# Substitutions at the interface between a nanobody and the Doc toxin

The nanobody covers a patch of strands and adjoining loops on the Death on curing (Doc) toxin of *Methylovulum miyakonense*. On this surface, leucine, isoleucine, proline and tyrosine side chains lie among positively charged lysines and arginines.

Target sequence: MVNKIYLAQIYFTDLSAYKIRPILVIKELDNDCICLQLTSQYRDNRIKLTNDDLIDGILKTDSLIIVPKNFTLHKTVLKRYIGEIKREKAVDIYKNFCKEIGCNK

Starting nanobody sequence: QVQLQESGGGLVQPGGSLRLSCAASGSISSILAVGWYRQAPGKQREQVATIFRNGNLYYADSVKGRFTISRDNAKNTVYLQMNSLKPEDTAVYYCNAFLSYSGDEEDDSWGQGTQVTVSS

The predicted pose of the binder on its target:
Amino acid sequence: MVNKIYLAQIYFTDLSAYKIRPILVIKELDNDCICLQLTSQYRDNRIKLTNDDLIDGILKTDSLIIVPKNFTLHKTVLKRYIGEIKREKAVDIYKNFCKEIGCNK
Amino acid sequence: QVQLQESGGGLVQPGGSLRLSCAASGSISSILAVGWYRQAPGKQREQVATIFRNGNLYYADSVKGRFTISRDNAKNTVYLQMNSLKPEDTAVYYCNAFLSYSGDEEDDSWGQGTQVTVSS
Repeated sequence: MVNKIYLAQIYFTDLSAYKIRPILVIKELDNDCICLQLTSQYRDNRIKLTNDDLIDGILKTDSLIIVPKNFTLHKTVLKRYIGEIKREKAVDIYKNFCKEIGCNK
Repeated sequence: QVQLQESGGGLVQPGGSLRLSCAASGSISSILAVGWYRQAPGKQREQVATIFRNGNLYYADSVKGRFTISRDNAKNTVYLQMNSLKPEDTAVYYCNAFLSYSGDEEDDSWGQGTQVTVSS
């Protein structure tokens, strides 16, 4: 699951509805995974992701990865595999994530 | 709109083979991926194999090395060759054409499903 992009069902906290969101899995746990969200909204310090960054699959449009915001999701809410990022892109994302959360402390 | 017609399901002995077909019609130029999902009784529907518009392939771990997805662009048809079938492969197989996603839902089309039964 690691370095793979899925469409996930993300429920509101009151469980009244859900939204479909593209997410990148960065860590696999027993029944869960730790994920980063993709977005189409540009901001200066977000990490760009394009189809040239994939080894597999397809993005509908150029995307951005939000760091350090992350989610722990149950594996059953990952509904559709849509791609896998290249190793060099994953290293770039992990370096930025670790920088933002202070992994060397 | 995209319409999908599946065929090729049936009853087969363990170790046997089947080939599923999914013929697409309508607005097929907008399709990003075509794939096969399956649902066994009491289980969630799972993605089995997908061929993306750019030619990239996806396989679930449970079918790698046994199933092969392919496309015939002249016929607008996607095939799933299923070899070395096991009782665990018994399910209804659905063709899915993925067009896009936005907001709260995916934009896709589903076939009616075709039953695959591997006798034990």

Structures and outcomes alike are computational: a model's assessment of the interface, not an assay, decides each comparison. Residues are numbered sequentially along each chain, not by an antibody scheme.

Initially, the binder's CDR2 lies against target residues D56 to I58, Y81 and I82, while CDR3 reaches L7, I20, P22, K60 and R80. Each trial is compared with the parent sequence, the best design so far, and only substitutions from an improved variant are carried forward.

## Trial 1

The variant with F to D at position 98 is predicted to be less able to bind the target. This CDR3 phenylalanine rests against target L7 and R80. Aspartate could pair with arginine, but in this sequence it apparently does not make up for the lost ring.

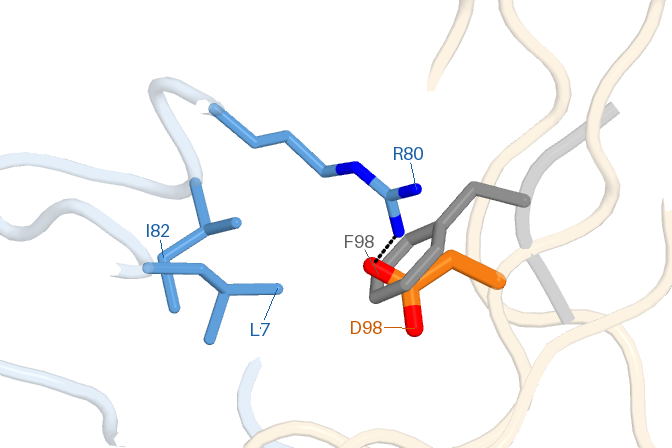
F to D at position 98 beside target L7, R80 and I82, with the old side chain gray, the new one orange and target residues blue. Dashes in these pictures mark polar contacts in a single prediction; the discussion ignores those that don't recur across predictions.

## Trial 2

With Y to W at position 58, N to S at position 96 and Y to S at position 101, the modelled interface is likely worse than that of the parent sequence. Binder Y58 ordinarily meets target Y81, N96 hydrogen-bonds to target R80, and Y101 covers target L7 and P22. The serines may be too short and the tryptophan too bulky, but the variant cannot be placed reliably and the effects are inseparable.

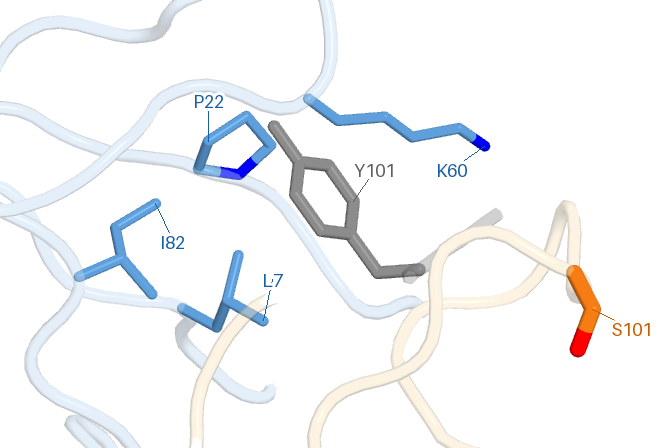
Y to S at position 101, overlaid on the parent pose near target L7, P22, K60 and I82.

## Trial 3

The expected effect on affinity of S to Y at position 100, G to L at position 103 and E to D at position 106 is strongly detrimental. In the parent CDR3, S100 touches target K60, G103 skims the surface, and E106 lies on target L7 and I20 while pairing with R80. Added bulk or the shorter acid could disturb this fit.

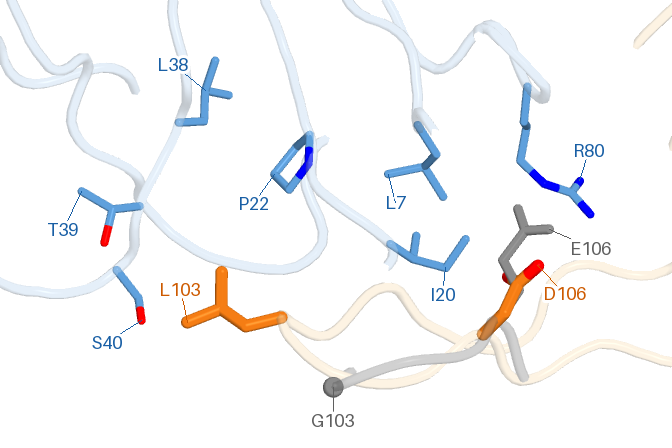
G to L at position 103 and E to D at position 106, overlaid on the parent pose near target L7, I20 and R80.

## Trial 4

Predicted affinity after N to Y at position 96 is reduced. The compact amide at the base of CDR3 hydrogen-bonds to target R80. A tyrosine ring may be too large to preserve that geometry, although no dependable complex emerges to confirm it.

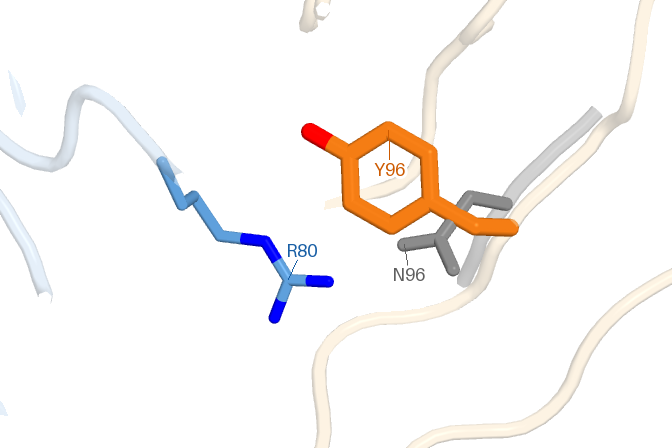
N to Y at position 96 beside target R80.

## Trial 5

Combining N to L at position 56, Y to F at position 101 and D to L at position 108 is predicted to leave the binder far less able to bind. All three remove polar groups, from residues that meet target D56, L7 and P22, and R80, respectively. Leucine cannot maintain the salt bridge from binder D108 to target R80, which is one plausible contributor.

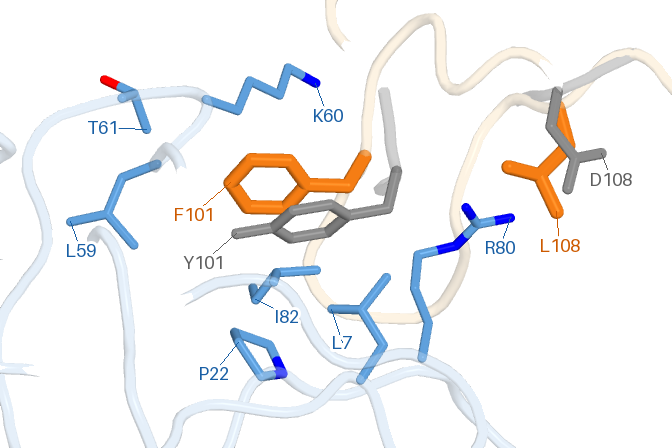
Y to F at position 101 and D to L at position 108, overlaid on the parent pose near target L7, P22 and R80.

## Trial 6

With D to H at position 108, the computed interface is likely far worse than that of the parent sequence. A mostly neutral ring replaces the carboxylate paired with target R80, and the binder loses its well-defined placement. This isolated substitution suggests that the negative charge matters.

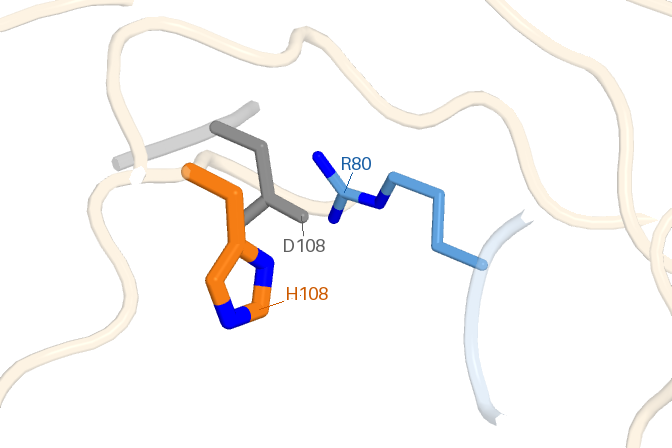
D to H at position 108 beside target R80.

## Trial 7

The expected effect on affinity of G to R at position 103 is beneficial. Whereas glycine only grazes target K19, I20 and R21, the arginine residue forms a backbone-to-backbone hydrogen bond with I20. Its charge lies near that of target R21, so the gain more plausibly reflects a better-positioned CDR3 backbone than electrostatic attraction. This variant becomes the parent sequence.

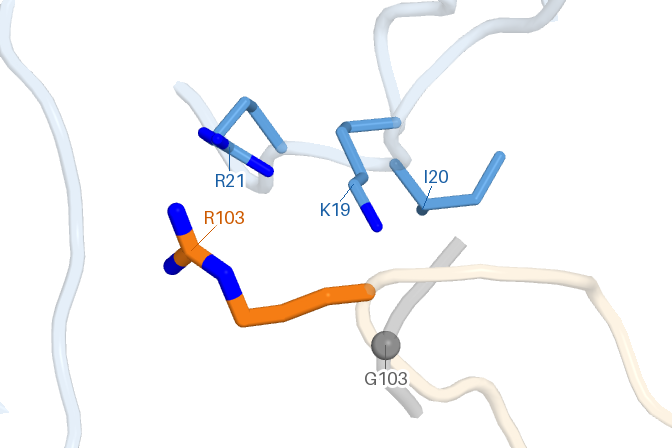
G to R at position 103 beside target K19, I20 and R21.

## Trial 8

After V to L at position 34, D to N at position 104 and E to L at position 105, predicted affinity is reduced. Position 34, in CDR1, has no stable target contact with either residue. Position 104 exchanges a salt bridge to target K19 for packing against I20, and binder L105 scarcely reaches target K79 and R80. Binder Q44 gains a hydrogen bond to target K79, but losing the N96 bond to target R80 and the F98 contact with target L7 may outweigh such gains.

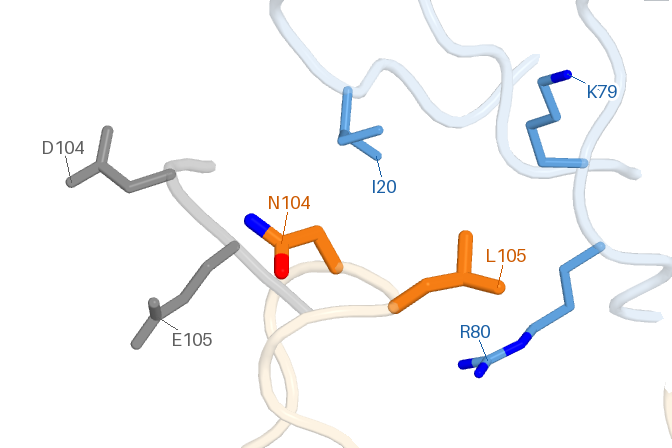
D to N at position 104 and E to L at position 105 near target I20, K79 and R80, with the parent overlaid on the new pose.

## Trial 9

The variant with N to D at position 56, Y to F at position 101 and S to T at position 102 is expected to bind much less well. Binder N56 touches target D56 and bonds to the G57 backbone, so an acid here may be repelled. The two CDR3 substitutions, near target I20, could also contribute.

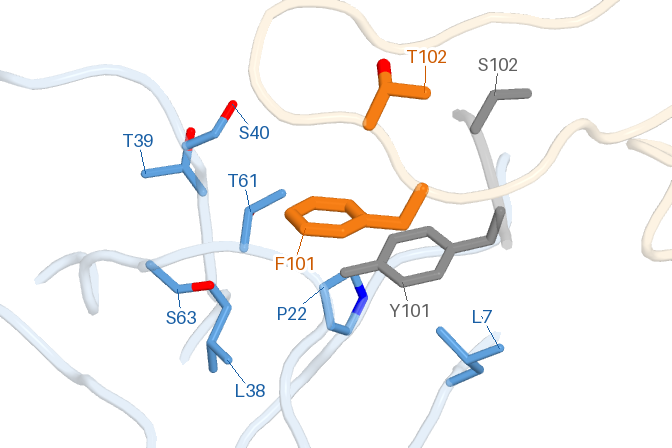
Y to F at position 101 and S to T at position 102, with target residues including L7 and P22.

## Trial 10

With F to E at position 98, the modelled interface is likely far poorer than that of the parent sequence. The aromatic surface against target L7 and R80 is removed. A flexible acid appears not to compensate in this setting, and its own contacts remain uncertain.

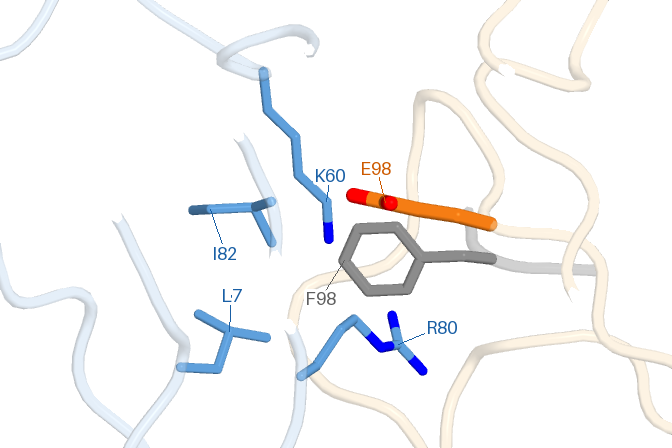
F to E at position 98 beside target L7, K60, R80 and I82.

## Trial 11

The predicted effect on affinity of Y to F at position 101 is detrimental. Tyrosine lies against target L7, I20 and P22, whereas phenylalanine only brushes P22 and I82. Hydrogen bonds from binder N56 to target G57 and binder R103 to target I20 also disappear, suggesting that the hydroxyl helps seat the loop.

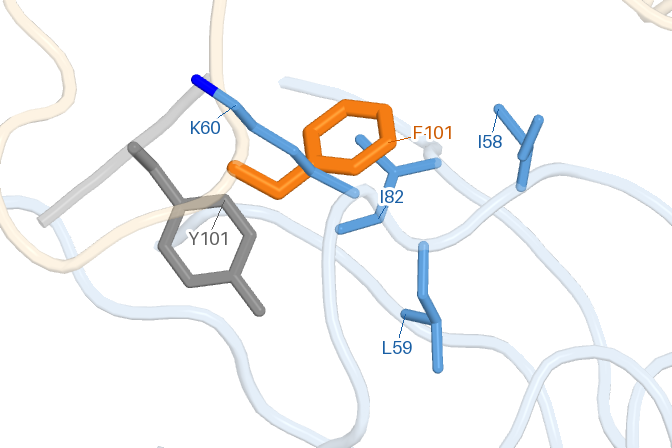
Y to F at position 101 near target I58, L59, K60 and I82, with the parent overlaid on the new pose.

## Trial 12

Computed affinity after E to N at position 106 is reduced. The glutamate extends across target L7 and I20 and forms a salt bridge with R80. Asparagine, shorter and neutral, probably cannot perform both roles.

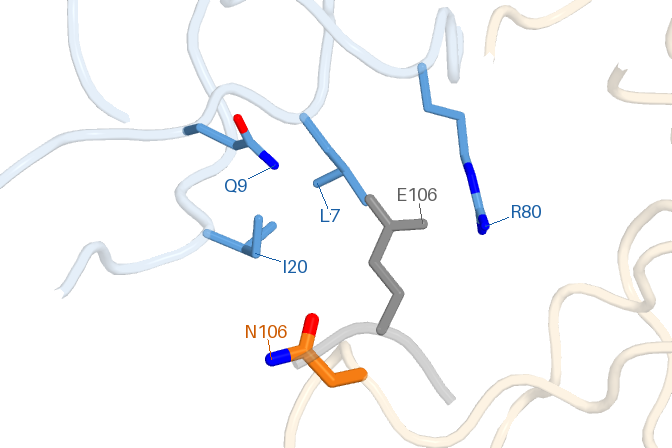
E to N at position 106 beside target L7, Q9, I20 and R80.

## Trial 13

D to P at position 104 is predicted to leave the binder far less able to engage the target. The substitution removes a salt bridge to target K19. Proline also restricts the backbone and may distort CDR3 beside binder R103, although the variant's placement is too uncertain to show this.

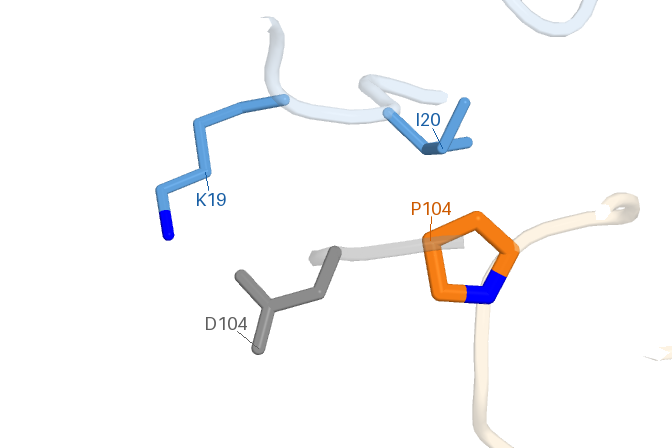
D to P at position 104, overlaid on the parent pose near target K19 and I20.

## Trial 14

With Y to V at position 58, the computed interface is likely worse than that of the parent sequence. Valine still touches target Y81, but binder Q47 and N56 lose their hydrogen bonds to the target backbone at Y81 and G57. The larger ring may hold CDR2 and the neighbouring framework in register.

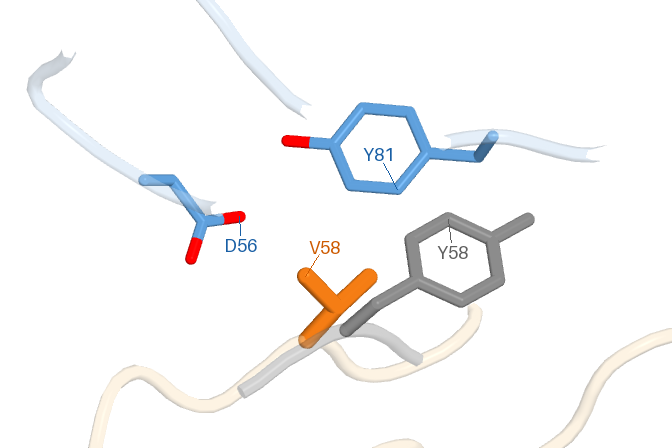
Y to V at position 58 beside target D56 and Y81.

## Trial 15

The expected effect on affinity of F to D at position 98, S to D at position 100 and D to N at position 104 is strongly beneficial. Binder D98 gives up target L7 but forms a salt bridge with R80, and D100 turns a hydrogen bond to target K60 into another. Binder N104 relinquishes the bridge to target K19, while Y101 gains a hydrogen bond to the target I58 backbone.

Aspartate at position 98 is unfavorable in trial 1, so its value apparently depends on context, which here includes binder R103 and two accompanying substitutions. No single change can take the credit, and all three enter the parent sequence.

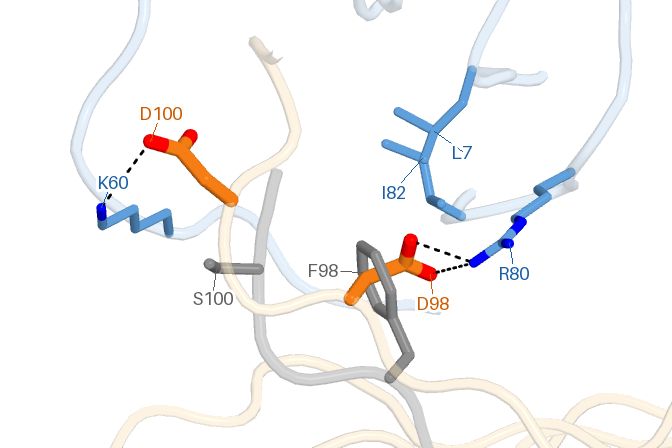
F to D at position 98 and S to D at position 100 beside target L7, K60, R80 and I82.

## Trial 16

After L to Q at position 32, Y to L at position 101 and D to V at position 108, predicted affinity is greatly reduced. In the parent sequence, L32 of CDR1 leans on target K60, Y101 sits among target L7, P22, I58 and I82, and D108 bonds to target Y18 and R80. Leucine and valine offer no polar side-chain groups, and the loss agrees with trials 6 and 11. The glutamine's contribution is unresolved.

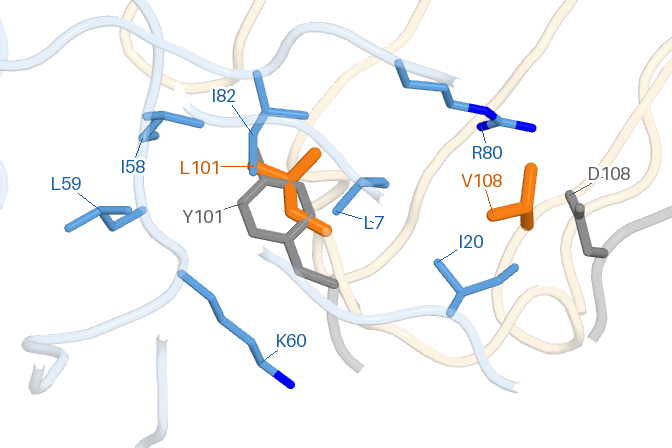
Y to L at position 101 and D to V at position 108, overlaid on the parent pose near target L7, I58, R80 and I82.

## The resulting design

The best design comes from trial 15 and carries D98, D100, R103 and N104. Its interface is confidently modelled and predicted to be far better than the starting one.

Final nanobody sequence: QVQLQESGGGLVQPGGSLRLSCAASGSISSILAVGWYRQAPGKQREQVATIFRNGNLYYADSVKGRFTISRDNAKNTVYLQMNSLKPEDTAVYYCNADLDYSRNEEDDSWGQGTQVTVSS

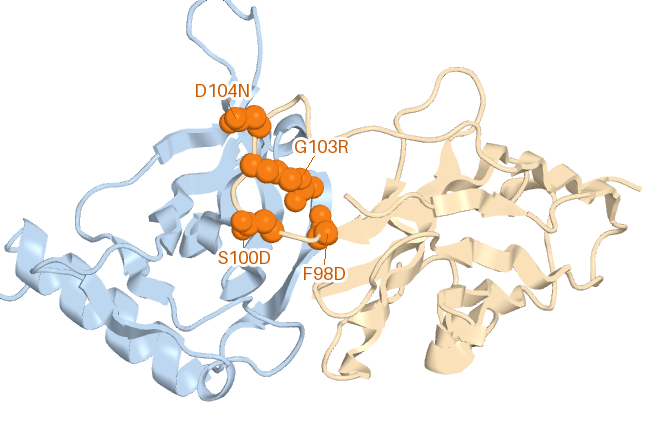
The final complex, with the target pale blue, the binder pale orange and substituted side chains as orange spheres.

The predictions favor CDR3 acids directed at the target's basic residues: binder D98 and D108 toward target R80, and binder D100 toward target K60. The aspartates at 98 and 100 are supported only as a set with R103 and N104. Around these charges, the models prefer tyrosine at 101 against the hydrophobic patch, tyrosine at 58 against target Y81, asparagine at 96 beside target R80, and arginine at 103, whose backbone pairs with target I20. Binder Q47, F52 and N54 also carry contacts but remain untested.

The predictions disfavor removing the charge at 108, deleting the hydroxyl at 101, and introducing valine at 58, tyrosine at 96, proline at 104 or an acid at 98 alone. They also prefer glutamate to asparagine at 106, although that residue is no longer among the final contacts.